Engineer: What surface does this antibody Fv cover on its target, ribonuclease P protein component 1 from the DPANN group?

Target: MKHKLSDVLKHEFVGREIEIISCTNPSLVGKKGVVVDETKNTFTIDEKGTFKKVLKSHIIFRTKFQGKVLEIDGKELVFRPEDRIKRR

Starting design: VH: EVQLVESGGGLVQPGGSLRLSCAASGFTFRTYWMSWVRQAPGKGPEWVANITPLGRKKHYVDSVKGRFTISRDNAKNSLYLQMNSLRAEDTAVYYCARIDMRLQIFEYWGQGTLVTVSS VL: DIQMTQSPSSLSASVGDRVTVTCRASEFIYNNLNWYQQKPGKAPKVLIYAADKLQSGVPSRFSGSGSGTDFTLTISSLQPEDFATYYCQQFSPRSSTFGQGTKLEIK

Predicted complex (target, then binder):
Amino acid sequence: MKHKLSDVLKHEFVGREIEIISCTNPSLVGKKGVVVDETKNTFTIDEKGTFKKVLKSHIIFRTKFQGKVLEIDGKELVFRPEDRIKRR
Amino acid sequence: EVQLVESGGGLVQPGGSLRLSCAASGFTFRTYWMSWVRQAPGKGPEWVANITPLGRKKHYVDSVKGRFTISRDNAKNSLYLQMNSLRAEDTAVYYCARIDMRLQIFEYWGQGTLVTVSS
Amino acid sequence: DIQMTQSPSSLSASVGDRVTVTCRASEFIYNNLNWYQQKPGKAPKVLIYAADKLQSGVPSRFSGSGSGTDFTLTISSLQPEDFATYYCQQFSPRSSTFGQGTKLEIK
């Protein structure tokens, strides 16, 4: 059963591992890291001990949600995390 | 091997203060949400506070807001709970817990430290 | 706050019995429900996450079901090591609530 995109977008991503599968910076494709911080426009990921700040609008990334792998376009998350989660 | 070791518990009078510490080892501390969870004698667990990996966001149960402060020092792999204006109902074993946000669980717990608030 | 109500508060059973424990949330929580086991003098240990998913290393006799507001933990054939207190928990990174517990005692 597919999860609704709107439900995924309301979740907290800080603390989750993501894998970048598409990026405007090709050197980031294939990188995995745990999201350690989030702003309106950015994720900060810990990739093998190095913090990397990436623009959400520049990536498509993969993460697990409730045991299922999802691909998410980072443009869909361009909000402050508290505004995205608290809305409604 | 993941280890969480709480310390700083003890006997304190109502209105007093204590600072709890949790020493973490065996994992990359700076990438995990951390939590304090307490359990009063004969009762179920009660979540107290959460803190994000870099410490920029903190969340508290309503009964401790304004009195308790969660903090972390990632360079020292340490989690803290500053408890002010203590009340008898704060009497509990306090656990340090690591949150797995992938599974959304309190995955690892320490052995706890006892806080007793009594006249 | 979301309230989590468990029932029964205690029950007695024999080794080999099938037991069920229920948990009700005061509002819709989807599948954001975990089950923990706690033995005296120990911290809780997660058994089930996301309502029905078995944590690594947990025996398959444990299972979870439910969604929304009503959830069940089932132990299909009790073993001596299963006598403990069981807690449900609604998880949110901003707030979490545990049930009051169900004590499972040997008959």

Analyst: A patch of strands, loops and short helices, mixing hydrophobic and charged side chains. All structures and outcomes here are computed, with no experiment behind them. Numbering is sequential along each chain. Binder residues carry VH or VL, and the rest are the target's.

Engineer: Is VH L54I with VH Q104E an upgrade?

Analyst: Yes, a predicted upgrade, and both carry forward. In CDR-H2, VH Ile54 packs against Val36, Asp37 and Phe51, as leucine does. In CDR-H3, VH Gln104 only grazes Arg16, whereas glutamate hydrogen-bonds to His11. Either edit could be responsible.

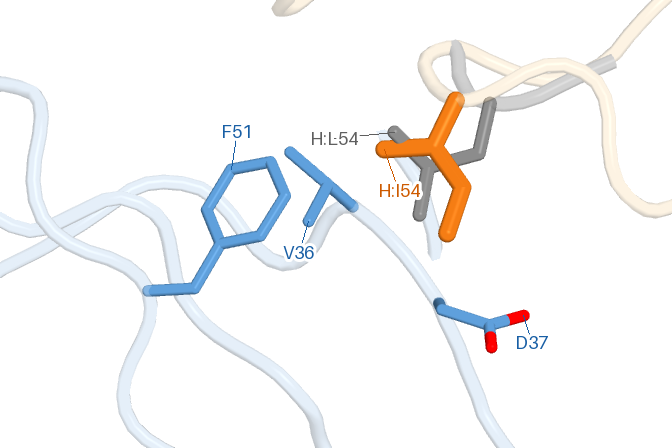
VH L54I beside Val36, Asp37 and Phe51, with the old side chain gray, the new one orange and target residues blue. Each close-up shows one of several predicted models, with close polar atoms joined by dashes; the text goes by what most predictions agree on, which may be fewer bonds.

Engineer: Would VL A50L with VL R94L bind less well than the best design so far?

Analyst: No, about as well in the model, so neither stays. VL Leu50 rests against Gln66 just as alanine does. VL Leu94 packs against Ile85, which arginine only brushes, but VH Glu104 loses its bond to His11.

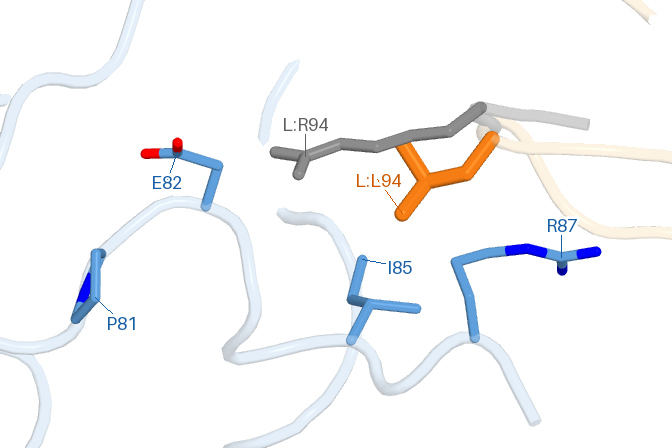
VL R94L near Pro81, Glu82, Ile85 and Arg87.

Engineer: Up, down or flat after VH W33N with VH M101Y?

Analyst: Sharply down, by prediction. In CDR-H1, VH Asn33 keeps tryptophan's hydrogen bond to the Val14 backbone but loses its packing against Glu12 and Val14. VH Tyr101 touches more residues than methionine, which may not make up for the missing tryptophan ring.

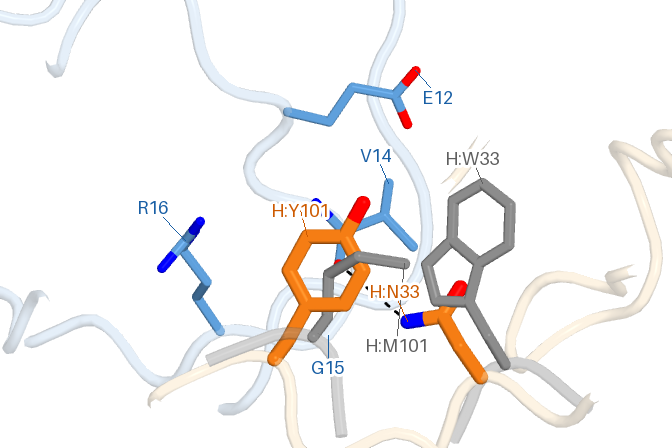
VH W33N and VH M101Y with Glu12, Val14, Gly15 and Arg16.

Engineer: Is VL Y30F an upgrade?

Analyst: More of a predicted sidegrade, so tyrosine stays. This CDR-L1 residue goes from no steady contact to leaning on Arg88, with no evident benefit.

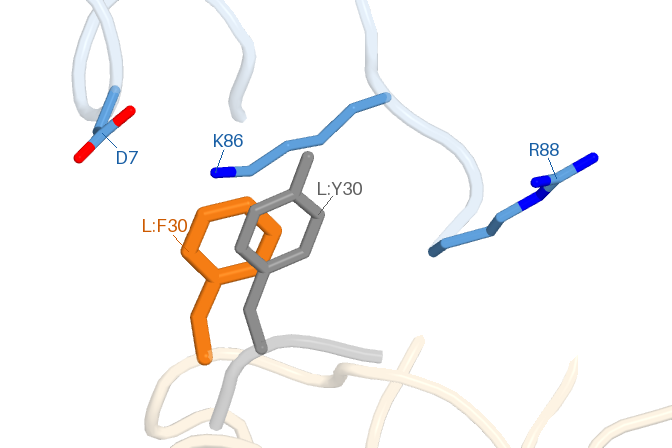
VL Y30F near Asp7, Lys86 and Arg88.

Engineer: Would VH P53T with VL S92T bind less well?

Analyst: Yes, less well in the model. VH Pro53 sits against Val14 and Val36, which threonine barely reaches. VL Thr92 gains contact with Arg88, and VH Glu104 trades His11 for a salt bridge to Arg88. Looser hydrophobic packing is a plausible cause, though not isolated.

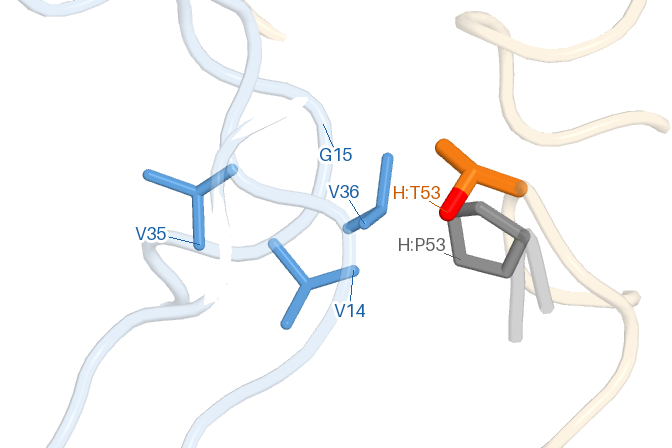
VH P53T beside Val14, Gly15, Val35 and Val36.

Engineer: Up, down or flat after VL K53V?

Analyst: Predicted flat, so it isn't kept. Valine gives up lysine's contact with Gln66, and the bond from VH Glu104 to His11 disappears too. Neither seems essential.

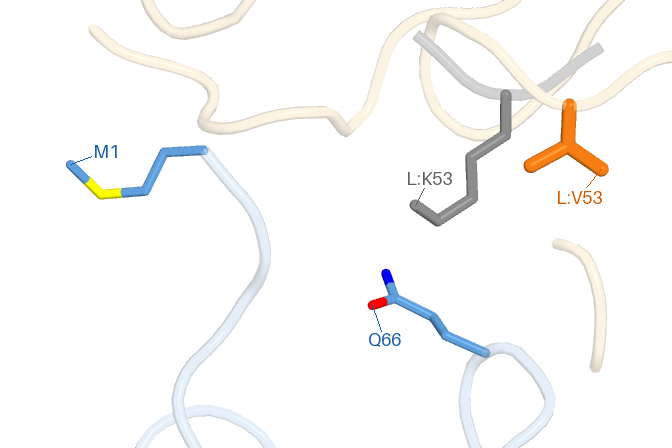
VL K53V near Met1 and Gln66.

Engineer: Is VH R30F with VH I54W an upgrade?

Analyst: No, a large predicted downgrade. VH Phe30 touches Phe51 but forfeits arginine's salt bridge to Asp46. VH Trp54 keeps isoleucine's partners and adds Thr44. Extra aromatic bulk may be a poor exchange for the charge pair.

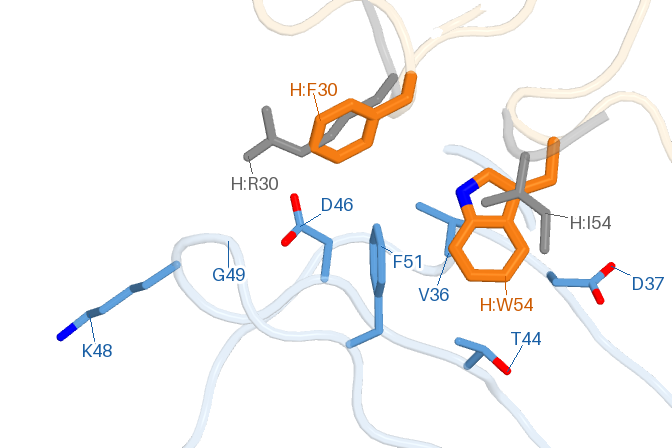
VH R30F and VH I54W with Val36, Asp37, Thr44, Asp46 and Phe51.

Engineer: Would VL P93N bind less well?

Analyst: Yes, it is expected to. Asparagine keeps proline's packing against Glu12 and adds a hydrogen bond, so the contacts don't explain the loss. Proline's rigid ring may help shape CDR-L3.

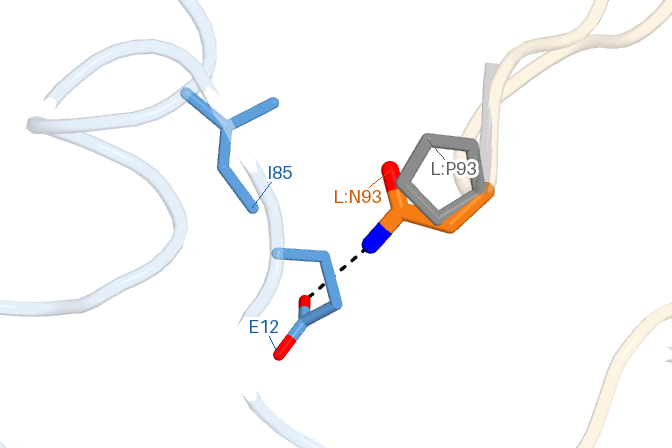
VL P93N near Glu12 and Ile85.

Engineer: Up, down or flat after VH P53K with VH I54S?

Analyst: Far down in the prediction, with no reliable pose. The original pair covers Val14, Val36 and Phe51. A charged lysine and a small polar serine probably suit that hydrophobic patch poorly.

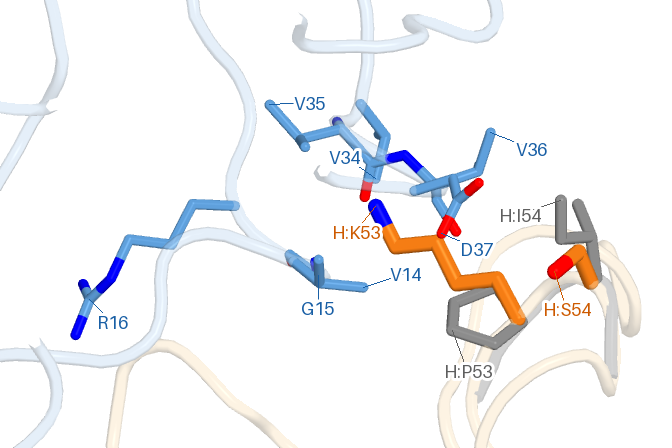
VH P53K and VH I54S laid onto the earlier design's pose, near Val14, Val36 and Asp37.

Engineer: Is VH E104D with VL K53N an upgrade?

Analyst: Yes, a computed upgrade, and both carry forward. VH Asp104 exchanges the His11 bond for a salt bridge to Arg16 and a hydrogen bond to Gln66. VH Met101 now packs against Arg16, and VH Arg102 bonds backbone to backbone with Gly67. VL Asn53 loses contact with Gln66, so the shorter acid is the likelier contributor.

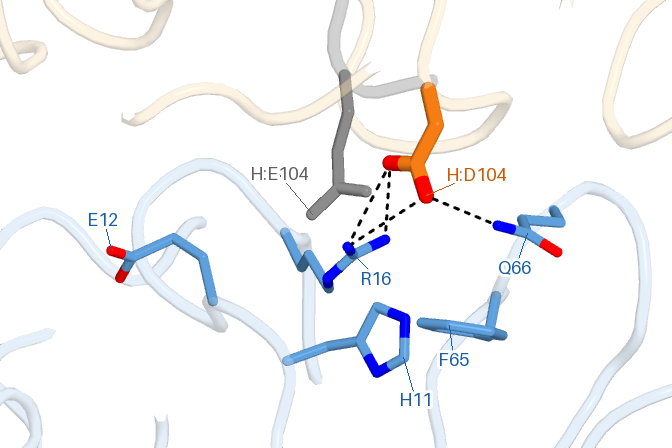
VH E104D among His11, Glu12, Arg16, Phe65 and Gln66.

Engineer: Would VL P93R bind less well?

Analyst: Yes, far less well by prediction. Proline's contact with Glu12 gives way to a complex the model cannot place confidently. Arginine might seem a natural partner for that acid, but loop shape or space may matter more.

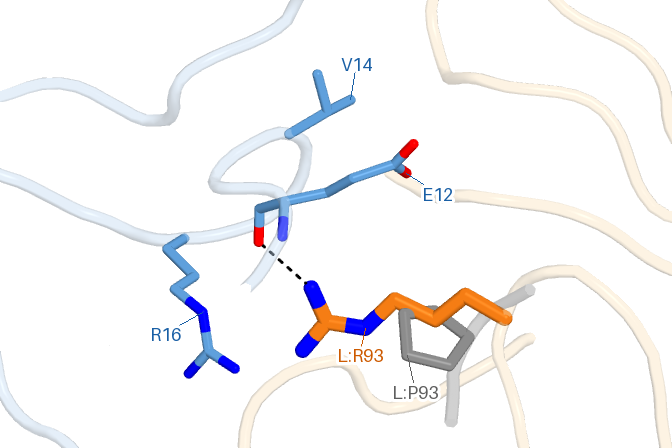
VL P93R near Glu12, Val14 and Arg16.

Engineer: Up, down or flat after VH D104E with VL Y49F?

Analyst: Predicted down. VH Glu104 forms salt bridges with Arg16 and Arg88 but lets go of Gln66, and the backbone bond to Gly67 vanishes. In the framework, VL Phe49 loses tyrosine's faint touch on Gln66 and Gly67. Charge alone seems insufficient, and the acid's length may matter.

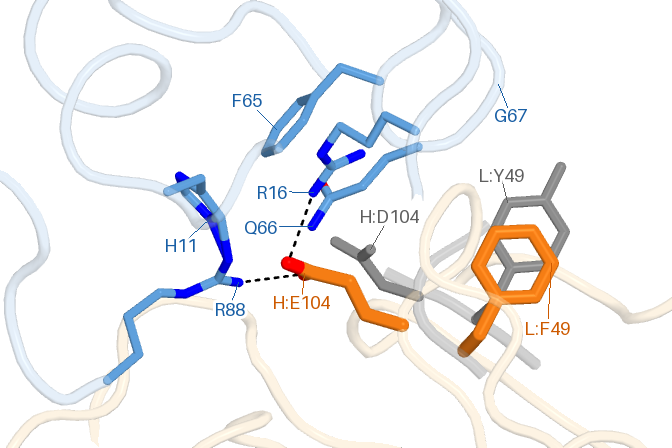
VH D104E and VL Y49F near Arg16, Gln66, Gly67 and Arg88.

Engineer: Is VH W33F an upgrade?

Analyst: No, a severe predicted downgrade, without a trustworthy pose. Tryptophan both packs against Glu12 and Val14 and hydrogen-bonds to the Val14 backbone. Phenylalanine is smaller and lacks the ring NH, so it probably cannot do both jobs.

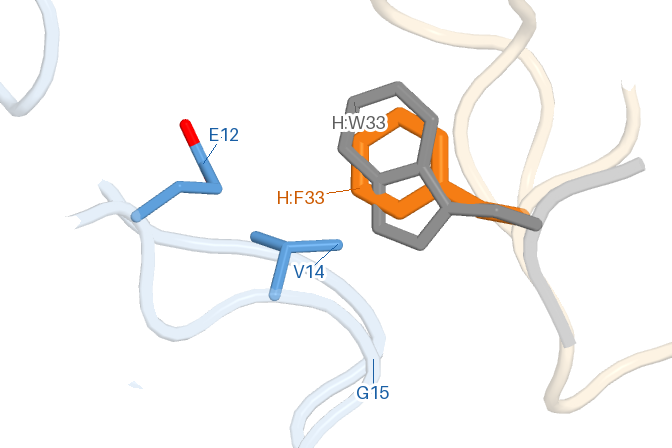
VH W33F beside Glu12, Val14 and Gly15.

Engineer: Would VH R56K with VH D104P bind less well?

Analyst: Yes, much less well in the model. VH Lys56 preserves arginine's salt bridge to Asp37. VH Pro104 loses both Arg16 and Gln66, and the Gly67 backbone bond goes too, making proline the likelier cause.

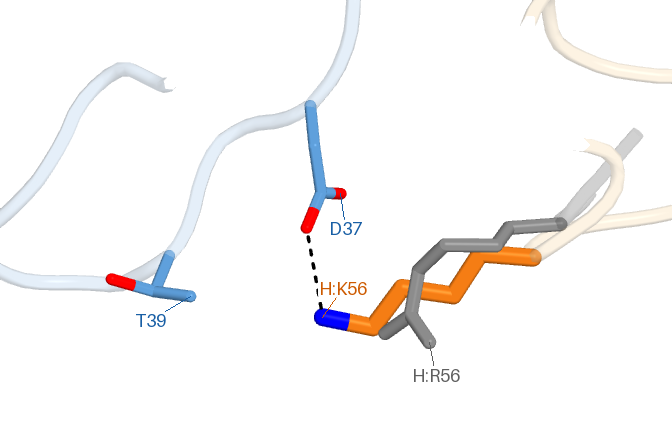
VH R56K near Asp37 and Thr39.

Engineer: Up, down or flat after VH I54L with VH D104Q?

Analyst: Steeply down, as computed. Both restore starting residues. VH Leu54 keeps Val36 and Phe51 but loses Asp37. Neutral VH Gln104 only skims His11 and Arg16, and VH Arg102 loses its backbone bonds to Gln66 and Gly67. Aspartate may be holding the loop in place.

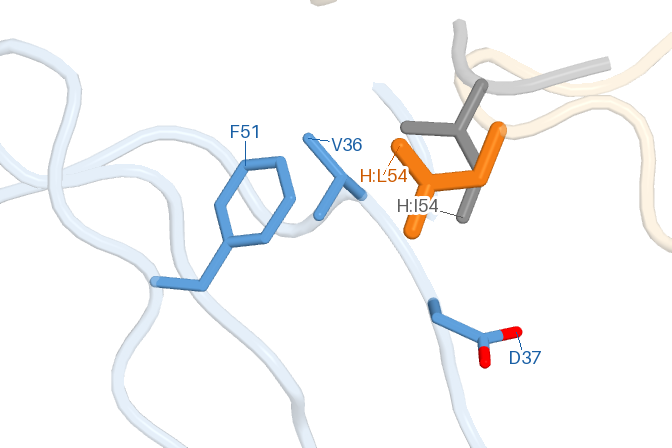
VH I54L beside Val36, Asp37 and Phe51.

Engineer: Is VH R102S an upgrade?

Analyst: Yes, a predicted upgrade, and it carries forward. Serine keeps the backbone bonds to Gln66 and Gly67 and adds packing against Lys64, while VL Tyr30 gains a hydrogen bond to Asp7. A small neutral residue plausibly sits beside that lysine more easily than another positive charge.

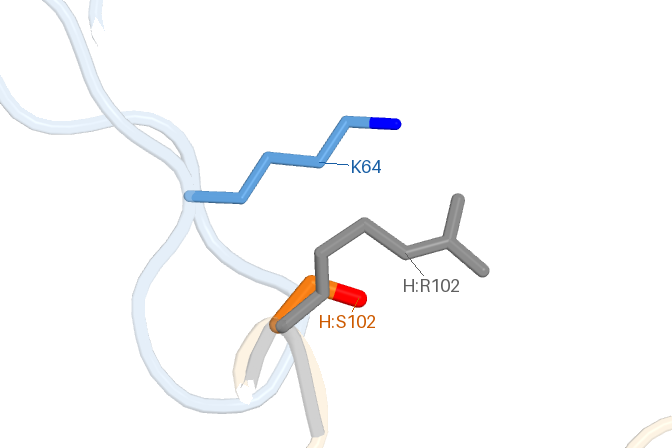
VH R102S next to Lys64.

Engineer: Would VH M101E with VH D104I bind less well?

Analyst: Yes, it is predicted to be far weaker. VH Glu101 loses methionine's packing along Glu12, Gly15 and Arg16, and its backbone bond to Arg16. VH Ile104 finds no steady partner, and VH Ser102 loses its backbone bonds. New contacts elsewhere don't appear to compensate.

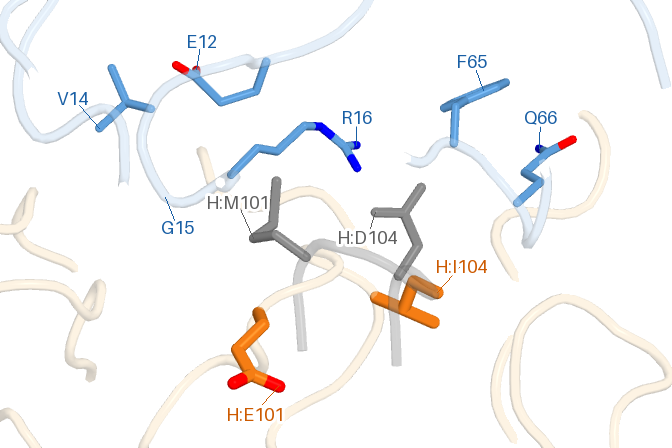
VH M101E and VH D104I near Glu12, Gly15, Arg16 and Gln66.

Engineer: Which design is best overall?

Analyst: The one combining VH L54I, VH R102S, VH Q104D and VL K53N. It is predicted to bind far better than the start, with a confidently modelled interface.

Final design: VH: EVQLVESGGGLVQPGGSLRLSCAASGFTFRTYWMSWVRQAPGKGPEWVANITPIGRKKHYVDSVKGRFTISRDNAKNSLYLQMNSLRAEDTAVYYCARIDMSLDIFEYWGQGTLVTVSS VL: DIQMTQSPSSLSASVGDRVTVTCRASEFIYNNLNWYQQKPGKAPKVLIYAADNLQSGVPSRFSGSGSGTDFTLTISSLQPEDFATYYCQQFSPRSSTFGQGTKLEIK

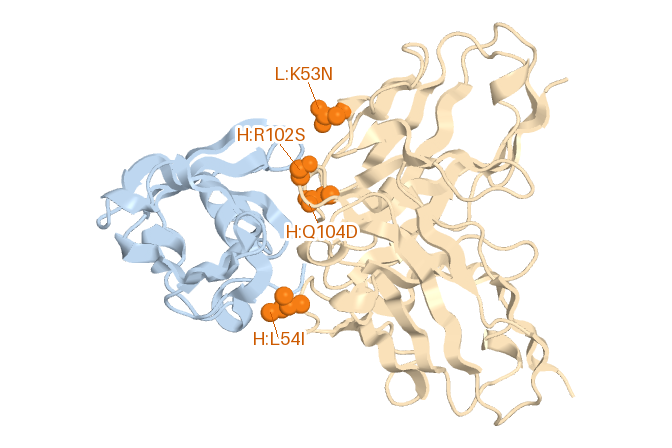
The whole final complex, with the target pale blue, the binder pale orange and side chains that differ from the start as orange spheres.

Engineer: So what does this target want from a binder?

Analyst: The predictions favor tryptophan at VH 33 against Glu12 and Val14, with compact hydrophobic VH Pro53 and VH Ile54 covering Val14, Val36 and Phe51. In CDR-H3 they favor VH Met101 lying along Gly15 and Arg16, small neutral VH Ser102 beside Lys64, and a short acid, VH Asp104, linking Arg16 and Gln66. The best design also keeps VH Arg30 and VH Arg56 paired with Asp46 and Asp37, and rigid VL Pro93 against Glu12.

They argue against replacing VH Trp33 or VL Pro93 and, from paired edits only, against polar residues on the hydrophobic patch or losing the aspartate. Extra contacts alone don't reliably improve predicted binding.